# Interface edits in a nanobody against DNA protection during starvation protein

Target, DNA protection during starvation protein from Bacilli: MKTINSVDTKEFLNHQVANLNVFTVKIHQIHWYMRGHNFFTLHEKMDDLYSEFGEQMDEVAERLLAIGGSPFSTLKEFLENASVEEAPYTKPKTMDQLMEDLVGTLELLRDEYKQGIELTDKEGDDVTNDMLIAFKASIDKHIWMFKAFLGKAPLE

Starting nanobody (both chains numbered sequentially): QVQLVESGGGLVQAGGSLRLACIASGRGFRSFSMAWFRQAPGKEREFVAAISRNGDTTYYGESVKGRFTISRDNAKNTVYLQMNRLKPEDTAVYFCAATRLFRIEDLTESDFDFWGQGTQVTVSS

This is the structural model for those sequences.
């Protein structure tokens, strides 16, 4: 059955609204607390990521509205519905530890976007499918680059 | 990390009803699709029912469709399986399971990362 804008697609998009909101908070935590080698470059990179994932969040929420859904819009809703985890910064972390956490979060998003791509392809929702493909491609590139920073092979 | 604990199993006569509950502890219950599986002695685990994260979409195995109802209460971190018109063939250990997959169709045992310990349901003739 091809059902464009099904409940499954609306649920998926809203889950990503929650994820992306928690992720932008995590990016800021990394941005504020990072220390050590490569600080100036990585500090600026976090600003770039914040902007990019803020734009993804808005596009996901607006696509959800466009297909008749209702985005989560409170901090409580974001935290209760996100797969992305957060924790207070209570002990110093190395640059590598912060980048490993960032990569882990990007991998979580990549894996969920892959499922959204499959879901929307099955449903025939070409517009949502195309948007998710573009976003996943950017996430794939970020994962490669941050793993390279960590000295890891692309297939790790 | 989510931990799942089933309850509500027991002995019931054929034609009777039983309601299973699965309580999740830990973070992120709402970030999982949930399912029930069952395993009769000497058989592989069989898919019973699945429910989407917000509870709006459900999917049932053919052998239980029309008789069983899966539901969830996200405020209580609980998934339910209402079992009506029970048959001796429904006798099994029933397991609650959680997955980060968004699809709830065509799910198999390997799609689920978190499992409860199971609760025994016995339907006497």
């Amino acid at each position: 059955m091809k059902t464009i804008n099904s409940v499954d697609t609306k649920e998926f998009l809203n889950h990503q609204v929650a994820n992306l909101n928690v992720f932008t908070v995590k990016i800021h935590q990394i941005h504020w607390y990072m220390r050590g080698h490569n600080f100036f470059t990585l500090h600026e990179k976090m600003d770039d990521l914040y902007s990019e994932f803020g734009e993804q969040m808005d596009e996901v929420a607006e696509r959800l509205l466009a297909i008749g859904g209702s985005p989560f819009s409170t901090l409580k809703e974001f935290l209760e519905n996100a797969s992305v985890e957060e924790a207070p910064y209570t002990k110093p972390k190395t640059m590598d530890q912060l980048m490993e956490d960032l990569v882990g979060t990007l991998e979580l998003l990549r894996d969920e976007y892959k499922q959204g791509i499959e879901l929307t392809d099955k449903e025939g929702d070409d517009v949502t499918n195309d948007m998710l493909i573009a976003f996943k491609a950017s996430i794939d590139k970020h994962i490669w680059m941050f793993k390279a920073f960590l000295g890891k092979a692309p297939l790790e | 990390q989510v931990q799942l604990v089933e309850s509500g199993g027991g002995l019931v006569q054929a034609g009777g009803s039983l309601r299973l509950a699965c309580i999740a502890s830990g973070r992120g219950f709402r970030s999982f699709s949930m399912a029930w599986f069952r395993q009769a002695p000497g058989k592989e685990r069989e898919f019973v029912a699945a429910i989407s994260r917000n509870g709006d979409t459900t999917y049932y195995g053919e052998s239980v469709k029309g008789r069983f109802t899966i539901s969830r209460d996200n405020a209580k971190n609980t998934v339910y399986l209402q079992m009506n018109r029970l048959k001796p063939e429904d006798t099994a250990v029933y397991f609650c399971a959680a997955t980060r997959l968004f699809r709830i169709e065509d799910l198999t045992e390997s799609d689920f990362d978190f499992w409860g310990q199971g609760t025994q349901v016995t339907v006497s003739s």

All structures and effects on binding are computational predictions, not measurements.

## 1. Mutant S52D/F102S

S52D/F102S is predicted to be very harmful relative to the starting design, which remains the current lead. Binder Ser52 (CDR2) hydrogen-bonds to target Glu11, while Phe102 (CDR3) packs against target Phe12, His15, Glu112 and Gln115. The mutant cannot be placed reliably, possibly because of charge repulsion, loss of the ring, or both.

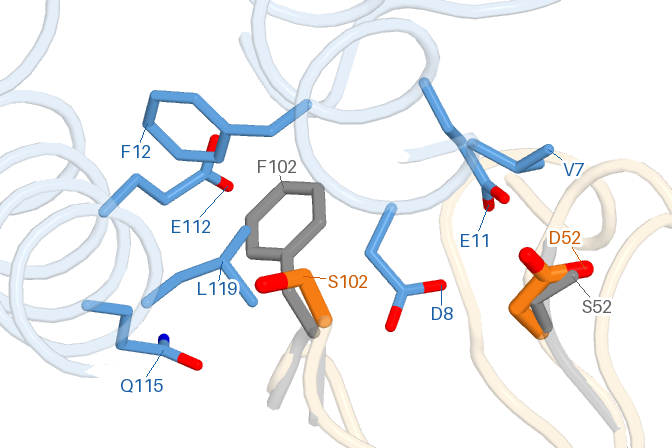
F102S and S52D overlaid on the lead's pose near target Glu11 and Phe12, with old side chains gray, new ones orange and target residues blue. The close-ups each come from a single predicted structure, whose polar contacts are dashed; the text follows the consensus of the predictions, so the two can differ.

## 2. Mutant R53H/E105Y

R53H/E105Y is predicted to be strongly harmful. Binder Arg53 makes a backbone hydrogen bond with target Glu11, whereas Glu105 has no consistent partner in this lead. No dependable binding mode emerges, and the old contacts do not explain why.

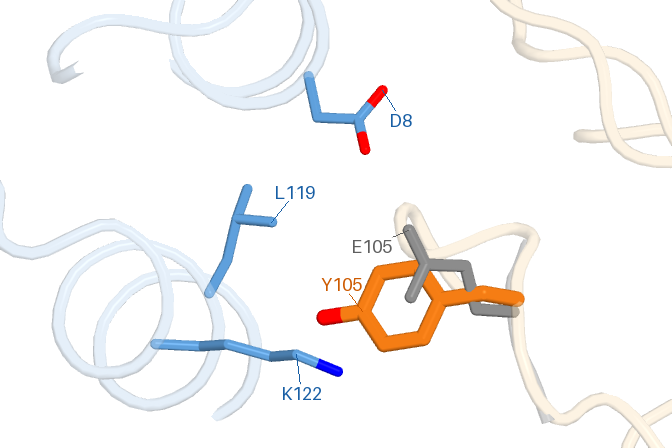
E105Y with target Asp8, Leu119 and Lys122.

## 3. Mutant N54F/T57L

For N54F/T57L, the predicted effect is very harmful. Binder Asn54 rests against target Glu11 with a backbone hydrogen bond, and Thr57 grazes target Val7. The mutant's placement is uncertain; hydrophobic side chains may suit this acidic stretch of helix poorly.

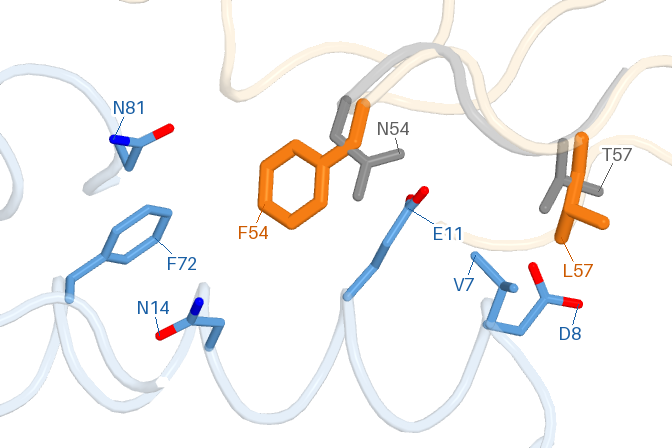
N54F and T57L near target Val7, Asp8 and Glu11.

## 4. Mutant S31F/S52K

S31F/S52K is expected to be severely harmful. Binder Ser31 (CDR1) lies against target loop residue Ser83, and Ser52 hydrogen-bonds to target Glu11. Larger replacements may crowd these sites, although no trustworthy complex is available to show it.

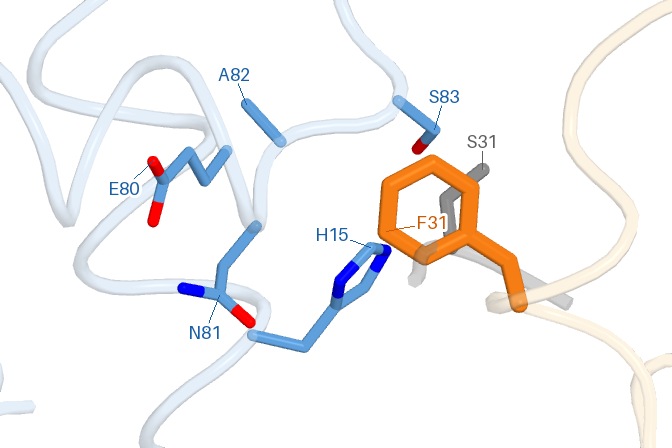
S31F with target His15, Asn81 and Ser83.

## 5. Mutant R30K/N54Q/R100N

The combination R30K/N54Q/R100N is predicted to be very harmful. Binder Arg30 packs against target Glu80 and Asn81, forming a salt bridge with the former. Asn54 engages target Glu11, and Arg100 skims target Ser83 and Gln115. The new contacts are unresolved, so no single edit can be blamed.

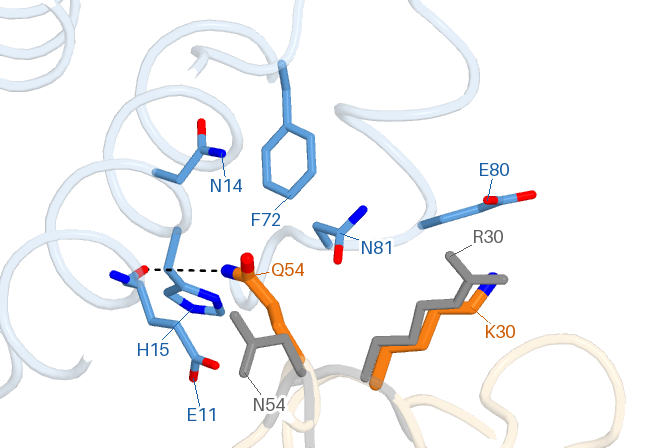
N54Q and R30K near target Glu11, Glu80 and Asn81.

## 6. Mutant S31A/D56E

S31A/D56E is predicted to be helpful and becomes the current lead. Binder Ala31 trades the serine's packing against target Ser83 for light contact with target His15, Asn81, Ala82 and Ser83. Asp56 had no stable partner, while the longer Glu56 just reaches target Val7. These small differences do not clearly explain the gain.

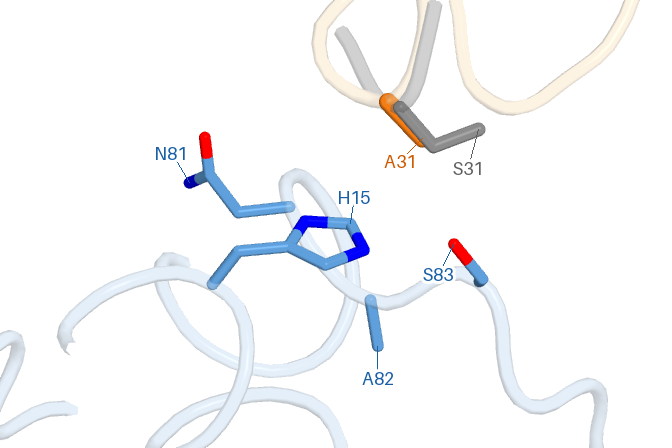
S31A among target His15, Asn81, Ala82 and Ser83.

## 7. Mutant R30L/R53Y

Against the current lead, R30L/R53Y is predicted to be highly harmful. Leucine cannot reproduce the salt bridge from binder Arg30 to target Glu80, and tyrosine removes a positive charge near target Glu11. Poorer charge complementarity is plausible, though the mutant has no well-defined pose.

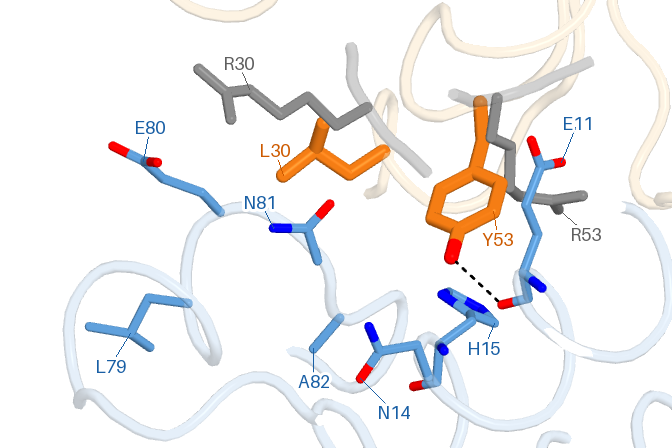
R30L and R53Y with target Glu11, Glu80 and Asn81.

## 8. Mutant R100Y/L101G/F102V

A very harmful effect is predicted for this mutant, R100Y/L101G/F102V. Binder Arg100 and Leu101 only brush the target, whereas Phe102 nestles against its helices. The mutant's orientation is unclear. Valine may be too small to replace the ring, and glycine may loosen CDR3.

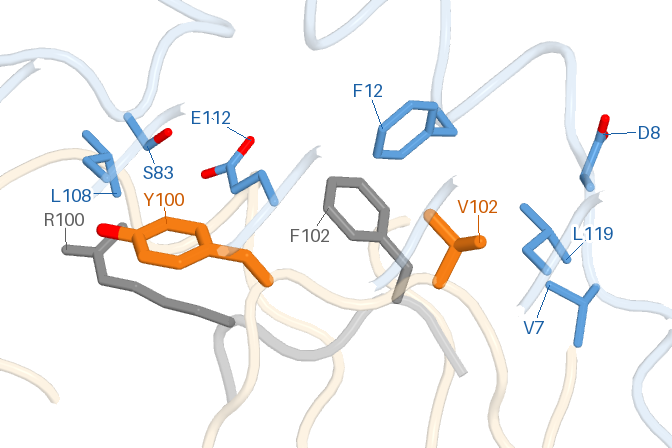
F102V and R100Y near target Phe12, Ser83 and Glu112.

## 9. Mutant S52G/E56T

S52G/E56T is predicted to be strongly harmful. In the current lead, binder Ser52 only grazes target Glu11, and Glu56 likewise target Val7. Gly52 and Thr56 do the same, so the contacts leave this loss unexplained.

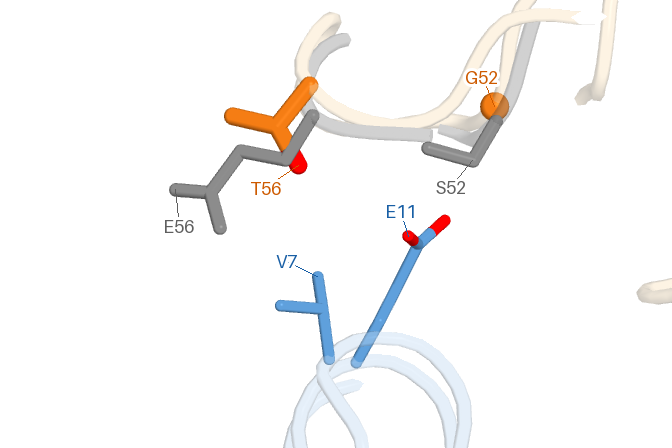
S52G and E56T beside target Val7 and Glu11.

## 10. Mutant R30I/A31S/L101V

Together, R30I/A31S/L101V are predicted to be very harmful. Binder Ile30 still packs against target Asn81 but loses Glu80. Ser31 hydrogen-bonds to target Ser83, and Val101, like leucine, skims target Gln115. The nanobody shifts, and the lead's salt bridge from Glu105 to target Lys122 disappears. The lost charge pairing probably outweighs the new hydrogen bond.

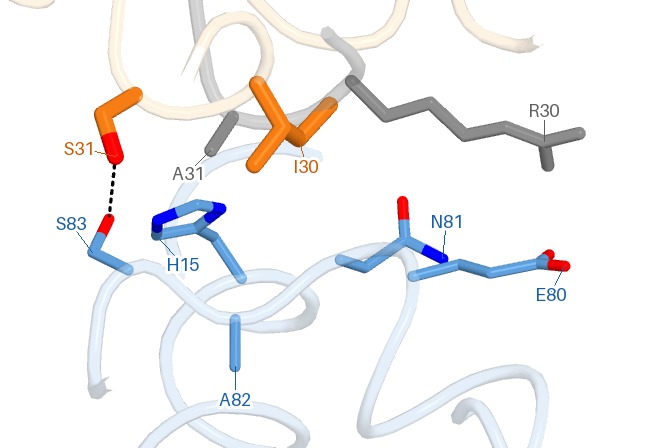
R30I and A31S with target Glu80, Asn81 and Ser83.

## 11. Mutant R30Q/F102I/E105D

R30Q/F102I/E105D is expected to be severely harmful. In the binder, Gln30 lacks the charge that paired with target Glu80, Ile102 lacks the ring that met target Phe12, and Asp105 has less reach toward target Lys122. Any of these might explain why no reliable complex emerges.

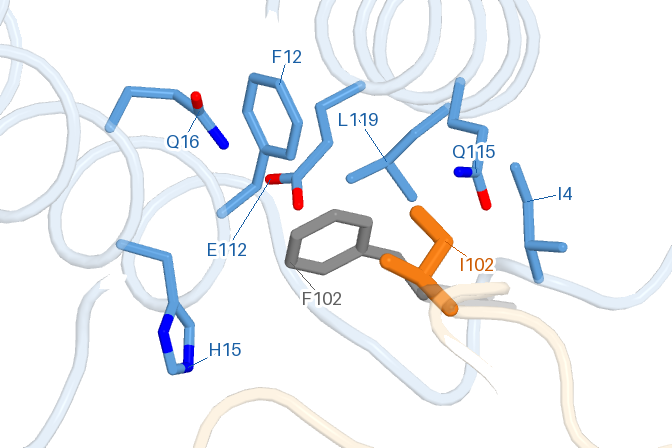
F102I near target Phe12, His15, Glu112 and Gln115.

## 12. Mutant R100N/L101K/R103I

R100N/L101K/R103I is predicted to be helpful, and all three edits join the current lead. Binder Arg103 had no persistent contact, but Ile103 packs against target Glu118 and Leu119, a helical patch offering nonpolar surface. Asn100 turns a glancing contact with target Gln115 into a backbone hydrogen bond, while Lys101 remains peripheral. Either new interaction could contribute. R100N also appeared in mutant 5, so its companions or context probably mattered there.

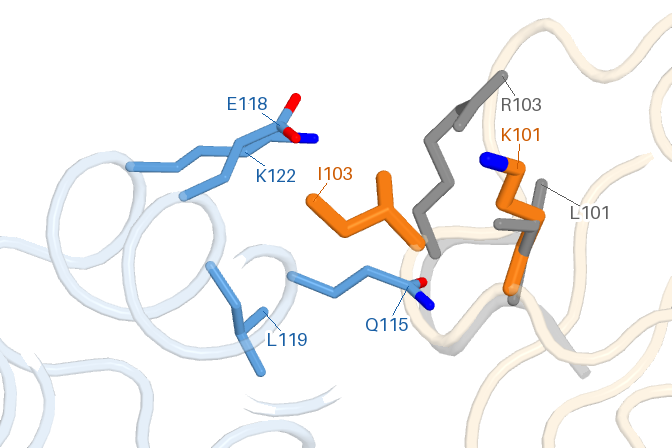
R103I and L101K with target Gln115, Glu118 and Leu119.

## 13. Mutant R30Q/R53N

For R30Q/R53N, the prediction is very harmful. The binder arginines pack against target Glu80 and Glu11, respectively. Shorter, neutral amides may complement these acids poorly, but their contacts cannot be assigned with confidence.

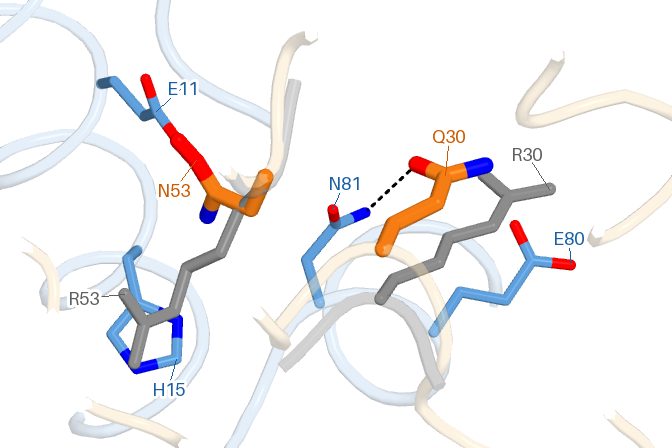
R30Q and R53N near target Glu11 and Glu80.

## 14. Mutant R30K/I103G

R30K/I103G is predicted to be highly harmful. Binder Lys30 preserves the packing and salt bridge with target Glu80, but Gly103 leaves target Glu118 and Leu119 and merely brushes Asp8. Target Glu11 gains a salt bridge with binder Arg53 and packing from Phe102, while losing the Ser52 hydrogen bond and Asn54 packing. Binder Asn100 also loses its bond to target Gln115. This points toward I103G without isolating it.

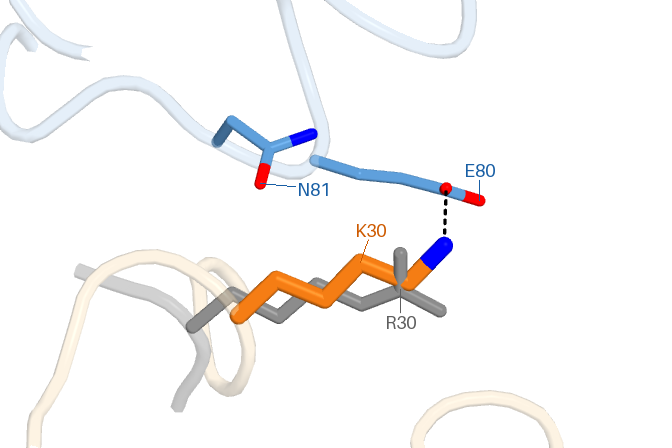
R30K beside target Glu80 and Asn81.

## 15. Mutant N54K/F102K

N54K/F102K is predicted to be very harmful. Binder Asn54 hydrogen-bonds to target Glu11, and Phe102 lies against target Phe12 and His15. The mutant cannot be positioned securely; despite nearby acids, flexible lysines may substitute poorly for a compact amide and a flat ring.

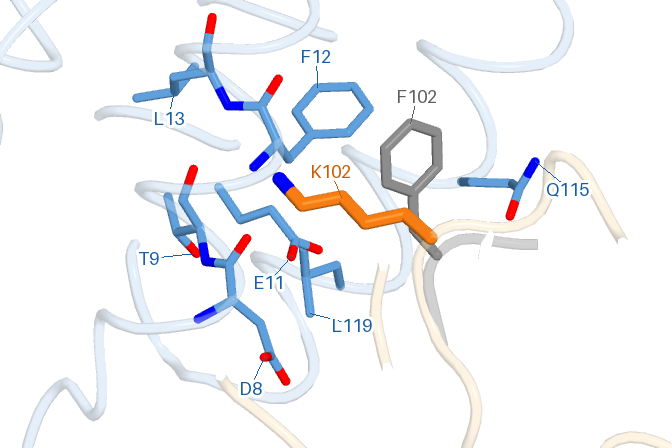
F102K overlaid on the lead's pose near target Glu11, Phe12 and Gln115.

## 16. Mutant A31I/N54D

With A31I/N54D, the expected effect is strongly harmful. Binder Ile31 packs against target His15 and Asn81, which alanine only grazed, but Arg30 loses its packing on target Glu80 and Asn81. Asp54 keeps its backbone bond and packing with target Glu11 but brings a like charge close, and Ser52 loses its hydrogen bond there. Crowding and repulsion may both contribute.

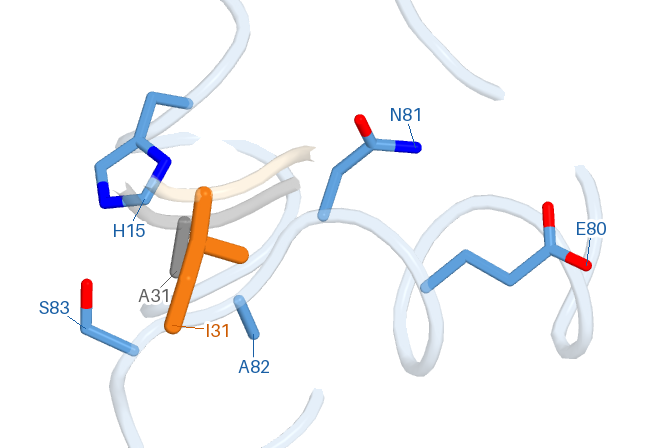
A31I with target His15, Glu80 and Asn81.

## 17. Mutant T57S/I104L

T57S/I104L is predicted to be helpful and is carried forward. Binder Ser57 retains the hydrogen bond that Thr57 makes with target Asp8 in the current lead. Neither Ile104 nor Leu104 consistently touches the target, so the contacts do not account for the improvement.

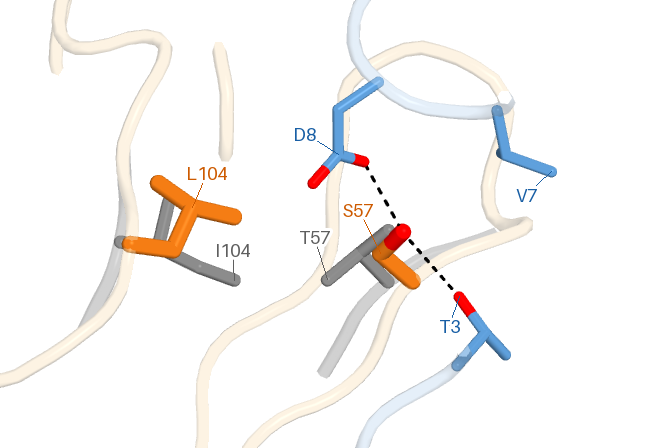
T57S and I104L with target Thr3, Val7 and Asp8.

## Final design and target preferences

Mutant 17 is the best overall, combining S31A/D56E/T57S/R100N/L101K/R103I/I104L. It is predicted to be far better than the start, and its interface is modelled with confidence.

Final sequence: QVQLVESGGGLVQAGGSLRLACIASGRGFRAFSMAWFRQAPGKEREFVAAISRNGESTYYGESVKGRFTISRDNAKNTVYLQMNRLKPEDTAVYFCAATNKFILEDLTESDFDFWGQGTQVTVSS

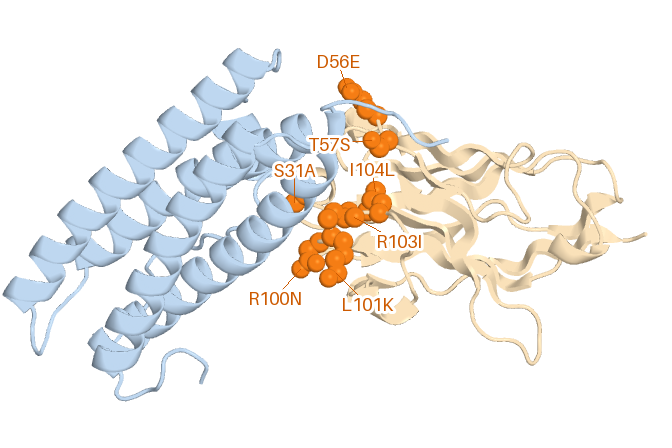
The final complex, with the target pale blue, the binder pale orange and side chains that differ from the start as orange spheres.

The predictions favor a long, positive side chain at binder position 30, facing target Glu80, with a small neighbor at 31. Nearby, binder Arg27 packs against target Leu79 and hydrogen-bonds to its backbone. In CDR2, they favor Ser52, Arg53 and Asn54 as polar partners for target Glu11, and a hydroxyl at 57 for target Asp8. In CDR3, they favor aromatic Phe102 against target Phe12, His15, Glu112 and Gln115, and hydrophobic Ile103 against target Glu118 and Leu119. Binder Asn100 adds a backbone bond to target Gln115, and acidic Glu105 pairs with target Lys122.

The predictions disfavor neutralizing binder Arg30, placing acids or bulky groups at 52 or 54, replacing Arg53 or Phe102, and removing the side chain at 103. Because every mutant combines edits, these preferences for individual positions remain inferences.